Fitting a nanobody to a helix and loop of a CPBP family metalloprotease

This site asks a binder to handle two kinds of chemistry at once. A helix offers a largely nonpolar surface, while the neighbouring loop mixes acidic and basic side chains with backbone groups that need hydrogen-bond partners. The target is a CPBP family intramembrane metalloprotease from Clostridia, possibly just one domain of it. All structures and binding effects described here are computed, and none has been measured.

Target sequence: MKRQTKNWIVFTLALYTTMFILIPPKRGPKVAPFGFYLGFIHASILNYFTAKIYKLWKYPGDILLKGIPIFTCLSWVPIANIFAYFFPYRKNSIFKAGYILMFASATTAVQHIHGFIGMWESKKWRTMYTFPLAVFTHTIMTLFLPLFNLKNIRENH

Starting nanobody: QVQLQESGGGLEQAGDSLRLSCAASGLIFSLGSVGWFRQAPGKEREFVAYISSSGDDTYYTNSVKGRFTISRDNAKNTVYLQMNSLKPEDTAVYYCARGIGGYRDVRPSAYAYWGQGTQVTVSS

In silico complex, binder last:
């Protein structure tokens, strides 16, 4: 197993641990479908086109699904679940946009660190291009939130 | 703290070969992407060669293409610069440097950690 794959596994496990700390077990099953579709499936489709088809960057490593490391895509499950769980459903659009920008900024910073330690590489892609891409992907997540009926997810009975 | 150490420099005749090594100490993760740079007296530091963290992407300045080969051994956390068909114009202090990101870059500003350099002198 290559070092890059081990790094993705460790990163993914850390994210799942964080998710289990932050999201109460009772509420986990309600967000899980969002994590599967807008996390794993969404990331798999995005990475297939960006990394495999358009070759904007590559992920060195093994344990691949259609040429993309499976743990790279699995890491988006807990990210999407946390995003949906803490989303400011009852705030105005300024707070929602701020929330999206916060996640996009964090994604960009983490992606830069991943590049520093060799978890992705590119001839032309730069860290600053990741921010607008992350804004786009988190906006897509936001647009699909109503389909999952999560507006009251954090409210007590 | 990451510290890079170049080795293998020396005095050579034109047409000869030399192999430089770049190793890191104190690093808890891989060496990452590495660039070789050189600086001749009175000149600015110039890009020579780049290798990505996996080793799959390499890139060379035009004046060394076909003569220099960059490679890496990730098990030893070491990068090499094989310099063949040396010319007097190759005379410089050679530096290895670790990139700050996951991308190819020829600019010294894109590199976070630098070695102290090794002298390569090529006589006619």
């Amino acid at each position: 197993m290559k070092r890059q794959t081990k790094n993705w596994i460790v990163f993914t496990l850390a994210l799942y641990t964080t998710m289990f700390i932050l999201i109460p077990p009772k509420r986990g099953p309600k967000v899980a479908p969002f994590g599967f579709y807008l996390g794993f499936i969404h990331a798999s489709i995005l990475n297939y086109f960006t990394a495999k088809i358009y070759k904007l960057w590559k992920y060195p490593g093994d344990i691949l699904l259609k040429g993309i490391p499976i743990f790279t895509c699995l890491s988006w499950v807990p990210i999407a679940n946390i995003f949906a769980y803490f989303f400011p459903y009852r705030k105005n659009s300024i707070f929602k946009a701020g929330y999206i920008l916060m996640f996009a900024s964090a994604t960009t910073a983490v992606q830069h660190i991943h590049g520093f330690i060799g978890m992705w590489e590119s001839k032309k892609w730069r860290t600053m291009y990741t921010f607008p891409l992350a804004v786009f992907t988190h906006t897509i997540m936001t647009l699909f939130l109503p389909l999952f009926n999560l507006k009251n997810i954090r409210e007590n009975h | 703290q990451v510290q890079l150490q170049e080795s293998g420099g020396g005095l050579e005749q034109a047409g000869d070969s030399l192999r430089l090594s770049c190793a890191a100490s104190g690093l808890i993760f891989s060496l990452g992407s590495v660039g070789w740079f050189r600086q001749a007296p009175g000149k600015e530091r110039e890009f020579v060669a780049y290798i990505s963290s996996s080793g799959d992407d390499t890139y060379y300045t035009n004046s060394v293409k076909g003569r220099f080969t960059i490679s890496r051994d990730n098990a030893k956390n070491t990068v090499y610069l094989q310099m063949n068909s040396l010319k007097p114009e190759d005379t410089a202090v050679y530096y290895c440097a670790r990139g700050i990101g996951g991308y190819r870059d020829v600019r010294p500003s894109a590199y976070a950690y630098w070695g102290q350099g090794t002298q390569v002198t090529v006589s006619s």

Residues are numbered sequentially along each chain, not by an antibody scheme. At the start, the binder's CDR1 lies by target R3, CDR2 meets target K58, P60, E121 and K123, and CDR3 runs from target F116 along the loop to R126. Every replacement is in the binder, and the residues it touches are the target's. Each trial is built on and compared with the reference, the best design so far.

Trial 1. I100L, G101A and Y103F alter CDR3. I100 grazes target H112 and F116, G101 grazes those and G115, and Y103 rests against R126. The predicted effect is positive, and this design becomes the reference. L100 now packs against F116, A101 still makes only light contact, and F103 nestles among S122, W125, R126 and T127. Leucine's branching may suit the target's ring better, and losing the hydroxyl may let residue 103 settle further into the loop, though the credit belongs to the set.

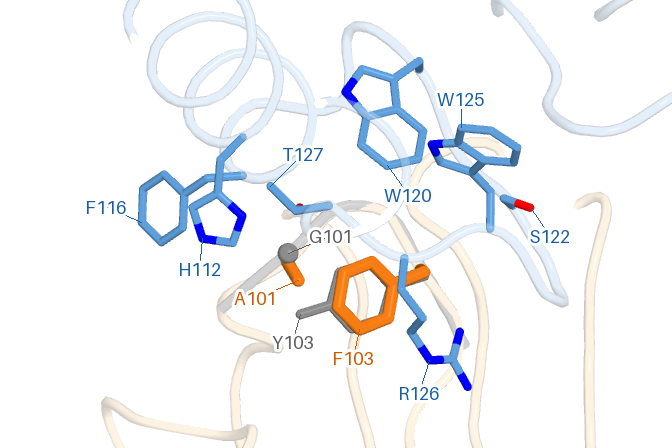
Y103F and G101A near target H112, F116, S122, W125, R126 and T127, with old side chains gray, new ones orange and target residues blue. These views use one predicted model apiece and draw its polar contacts as dashes; the text goes by what most predictions agree on, which may be fewer bonds.

Trial 2. F29L, S52D and G102L touch all three CDRs. F29 brushes target R3 and I117, S52 hydrogen-bonds to E121, and G102 pairs backbone to backbone with S122. The variant ranks far worse, with no reliable binding geometry. Aspartate would put a negative charge beside E121, and leucine may disturb a backbone arrangement that glycine adopts easily.

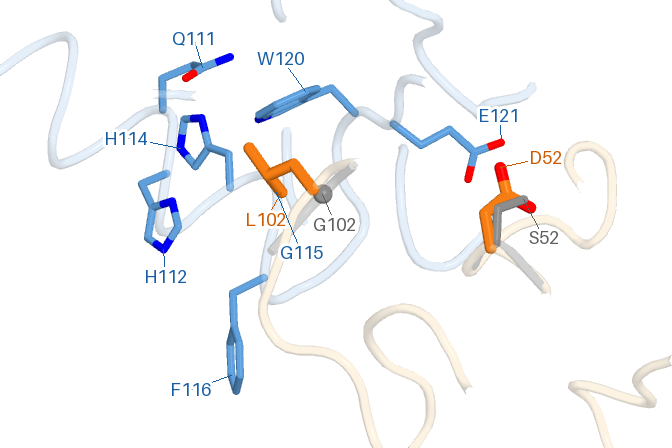
G102L and S52D, laid onto the reference pose, near target H112, G115, F116, W120 and E121.

Trial 3. S30Q, S52A and A101V replace a serine at the fringe of target R3 and I117, the serine bonded to E121, and the alanine skimming the helix. Together they are predicted to be very harmful, and the binder cannot be placed with confidence. Alanine lacks the hydroxyl that E121 accepts a bond from, and branched valine may crowd the helix.

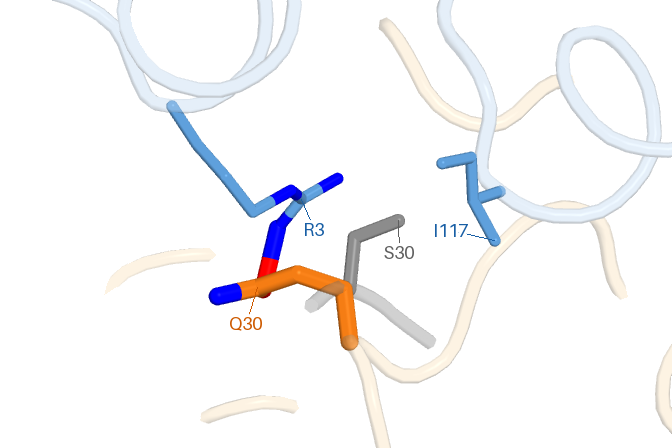
S30Q beside target R3 and I117.

Trial 4. The replacements are R98F, F103T and R104Y. R98 lies against target F116 and hydrogen-bonds to its backbone, and F103 sits in the loop. R104 lies along the like-charged K123 and bonds through its backbone to S122 and R126. The predicted effect is strongly negative, leaving the pose uncertain. Phenylalanine cannot supply arginine's side-chain hydrogen bond, and threonine offers far less surface than a ring.

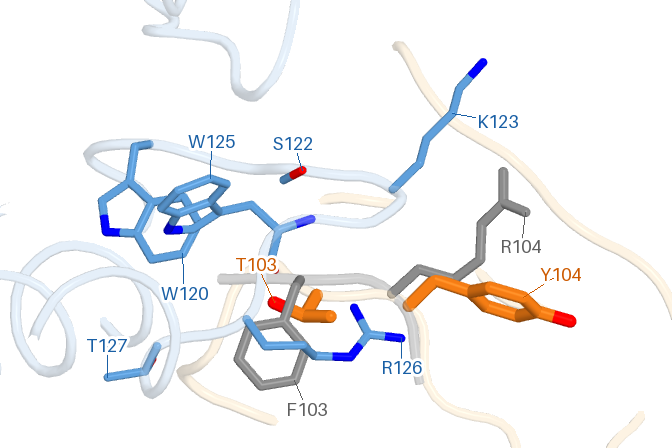
F103T and R104Y, laid onto the reference pose, near target S122, K123, W125, R126 and T127.

Trial 5. S53A, L100G and A101I change a serine with a backbone hydrogen bond to target E121, the leucine against F116 and the alanine next to the helix. This combination ranks much worse and yields no trustworthy complex. Glycine gives up the leucine's packing, and isoleucine, like valine before it, may be too bulky at 101.

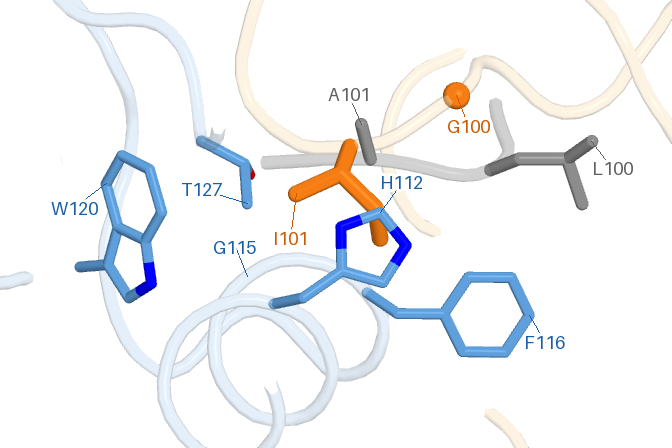
A101I and L100G near target H112, G115 and F116.

Trial 6. F29E, L100N and F103E put polar groups in place of a ring brushing target R3 and I117, the leucine on F116 and the ring in the loop. The set is predicted to be very harmful. E29 does form a salt bridge with R3, and E103 touches R126 and bonds to the T127 backbone. But N100 only grazes H112 and F116, and binder R104 loses its backbone bond to S122. The new polar contacts apparently cannot repay the lost packing and backbone pairing.

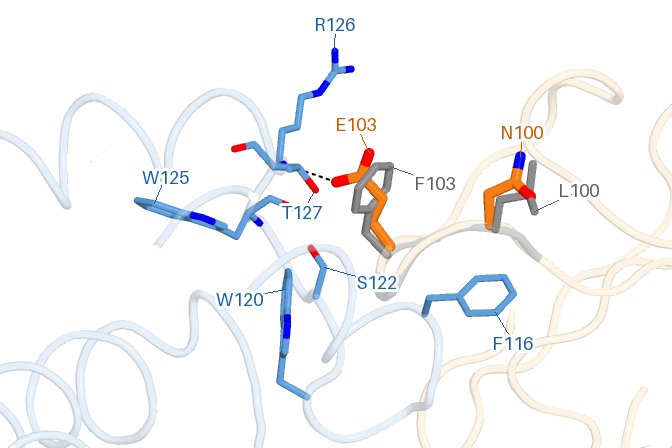
F103E and L100N near target F116, S122, W125, R126 and T127.

Trial 7. I28L and S30N alter residues in light contact with target R3, and in S30's case I117, while L100F enlarges the partner of F116. The design ranks far below the reference, without a dependable pose. A rigid ring may fit less well than leucine at 100, but the contacts do not explain so large a loss.

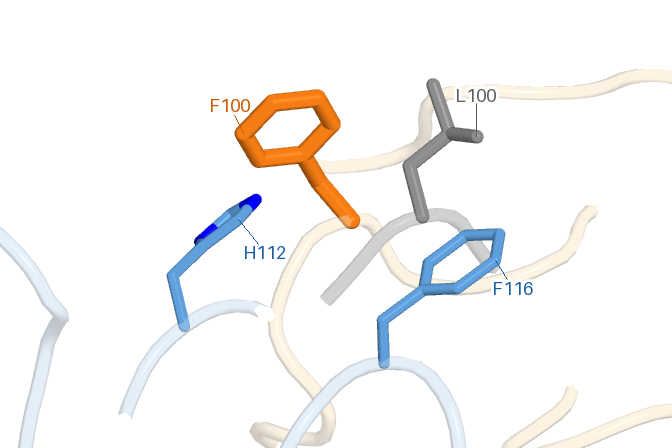
L100F beside target H112 and F116.

Trial 8. S54F, G102N and F103N come together. S54 touches target P60 and holds E121 through both backbone and side chain, G102 pairs with S122, and F103 packs into the loop. The predicted effect is sharply negative, and no convincing arrangement emerges. Phenylalanine at 54 removes a donor to E121 and adds bulk, while asparagine probably cannot replace the ring's packing at 103.

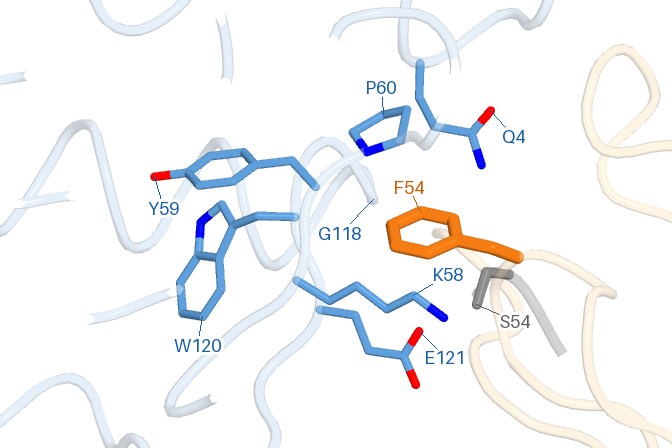
S54F near target K58, P60, G118, W120 and E121.

Trial 9. F29E, G102W and F103Y change the ring near target R3, the glycine paired with S122 and the ring against W125 and R126. The variant ranks far worse, and its placement is unreliable. Tyrosine at 103 was compatible with the starting complex, and E29 appeared in a defined pose in trial 6, so tryptophan at 102 is the likeliest suspect.

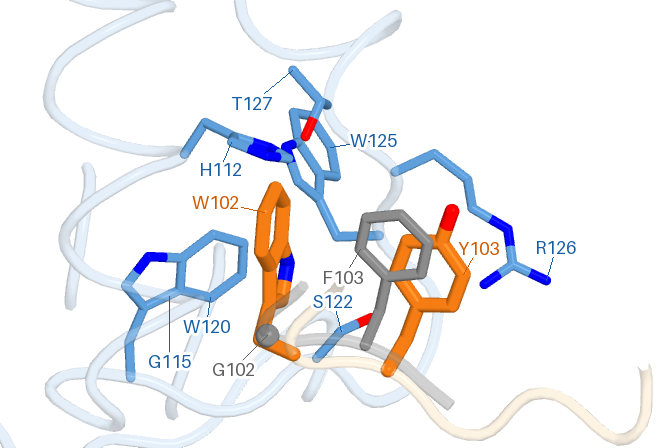
G102W and F103Y near target H112, G115, W120, S122, W125 and R126.

Trial 10. S53N, G99R and G102M enlarge three small residues: S53 bonds through its backbone to target E121, G99 skims F116, and G102 pairs with S122. They are predicted to be highly harmful, again leaving the complex ill-defined. Losing two glycines may change the shape CDR3 can take.

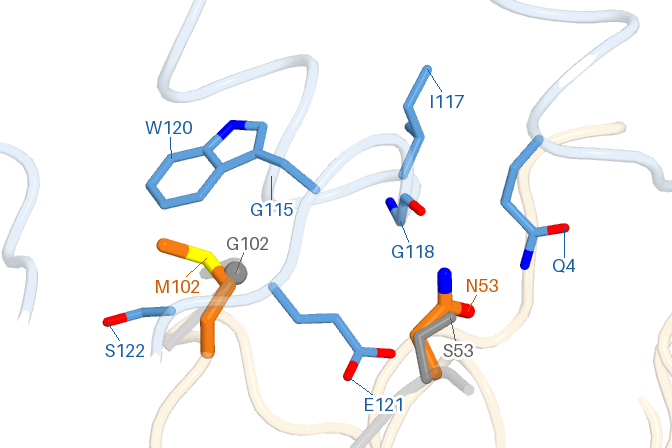
G102M and S53N near target G115, W120, E121 and S122.

Trial 11. D56Y, D57I and R104V remove three charges. D56 forms a salt bridge with target K58 but sits near the acidic E121, and D57 touches K123. R104 lies against the basic K123 while its backbone bonds to S122 and R126. The design ranks better and becomes the reference. Y56 packs against K58, I57 covers E121 and S122, and binder Y59 gains contact with K123. V104 keeps both backbone bonds and the K123 packing. Relieving two like-charge pairings and adding nonpolar contact probably outweighs the lost salt bridge.

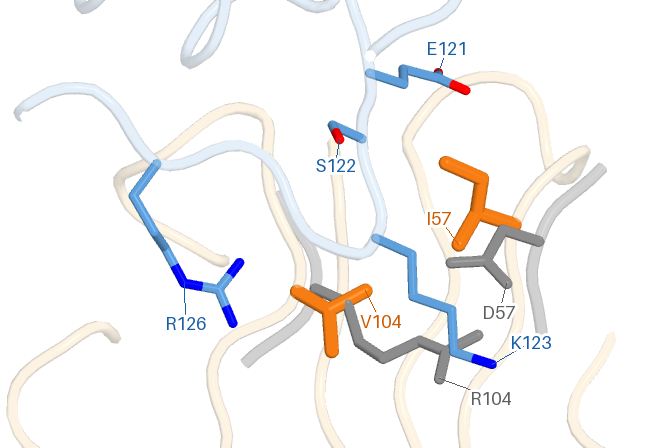
R104V and D57I near target E121, S122, K123 and R126.

Trial 12. R98M, G99V and F103H replace the arginine bonded to target F116, the glycine skimming that residue and the ring in the loop. The predicted effect is strongly negative. Neither M98 nor V99 keeps a stable contact, and H103 bonds to and packs against only R126. Binder Y59 leaves K123, although S53 and G102 gain hydrogen bonds. The weakened hold on both helix and loop is a plausible cause.

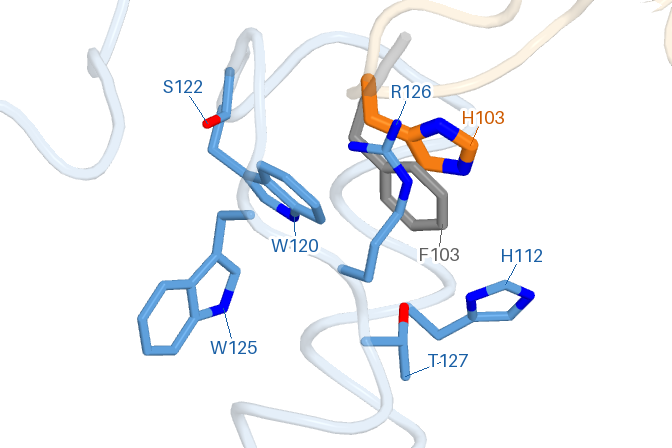
F103H near target S122, W125, R126 and T127.

Trial 13. F29P, R98K and V104T change a residue now without lasting target contact, the arginine on target F116 and the valine against K123. The result ranks much worse. P29 just reaches R3, and K98 still touches F116 but loses the bond to its backbone. T104 keeps its backbone bonds but no longer packs against K123. Preserving charge at 98 and shape at 104 seems insufficient, though proline may also distort CDR1.

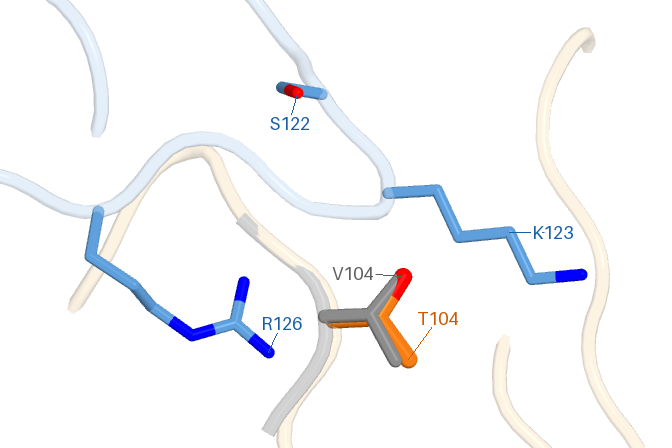
V104T beside target S122, K123 and R126.

Trial 14. Y56W, L100D and F103I alter the residues packed against target K58, F116 and the S122 to T127 loop, respectively. The trio is predicted to be very harmful, and no clear binding mode is found. Aspartate is a poor partner for the nonpolar F116, and isoleucine may not reproduce a flat ring's fit.

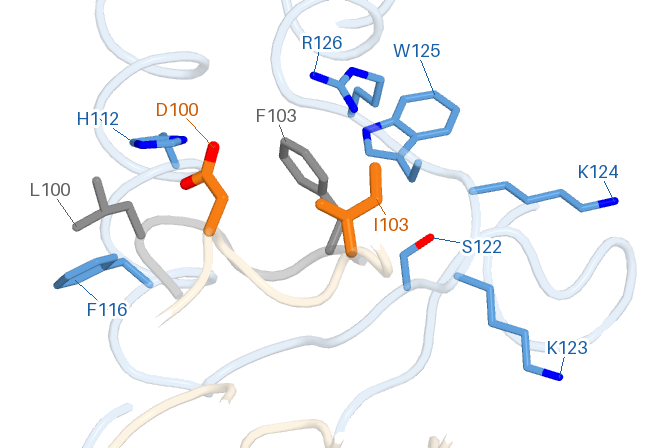
F103I and L100D near target H112, F116, S122, W125 and R126.

Trial 15. R98L, G99Y and G102Y replace the arginine and glycine at target F116 and the glycine paired with S122. The variant ranks far worse. Y102 keeps the backbone pairing, bonds to H112 and T127, and packs against H112, G115, F116 and W120, while CDR2 also gains contacts. However, L98 and Y99 make no lasting contact, binder F103 loses T127 and binder Y59 loses K123. A large residue can evidently be modelled at 102, but its contacts do not appear to offset these losses.

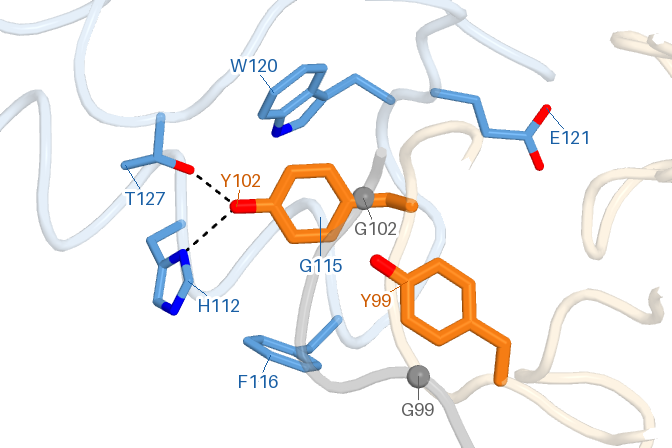
G102Y and G99Y near target H112, G115, F116, W120 and T127.

The best design is that of trial 11, carrying D56Y, D57I, I100L, G101A, Y103F and R104V. It ranks far better than the start and has a confidently predicted interface.

Final nanobody: QVQLQESGGGLEQAGDSLRLSCAASGLIFSLGSVGWFRQAPGKEREFVAYISSSGYITYYTNSVKGRFTISRDNAKNTVYLQMNSLKPEDTAVYYCARGLAGFVDVRPSAYAYWGQGTQVTVSS

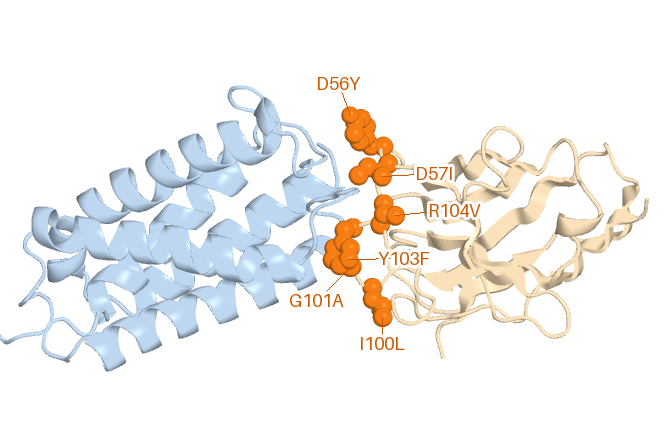
The final complex, with the target pale blue, the binder pale orange and side chains that differ from the start as orange spheres.

Because replacements always came in threes, the preferences at single positions are inferences. In CDR2, the predictions favor serines at 52, 53 and 54 to hydrogen-bond with target E121, backed by uncharged packing residues: Y56 on K58, I57 on E121 and S122, and Y59 on K123. In CDR3, they favor arginine at 98 for the backbone of target F116, leucine at 100 for its ring, and phenylalanine at 103 among S122, W125, R126 and T127. Positions 99, 101 and 102 fare best small, and valine at 104 packs against K123 while the backbones of 102 and 104 bond to the target loop. The predictions argue against acids near E121, a positive charge beside K123, polar residues at 100 or 103, and giving up these central contacts for new ones at the edge.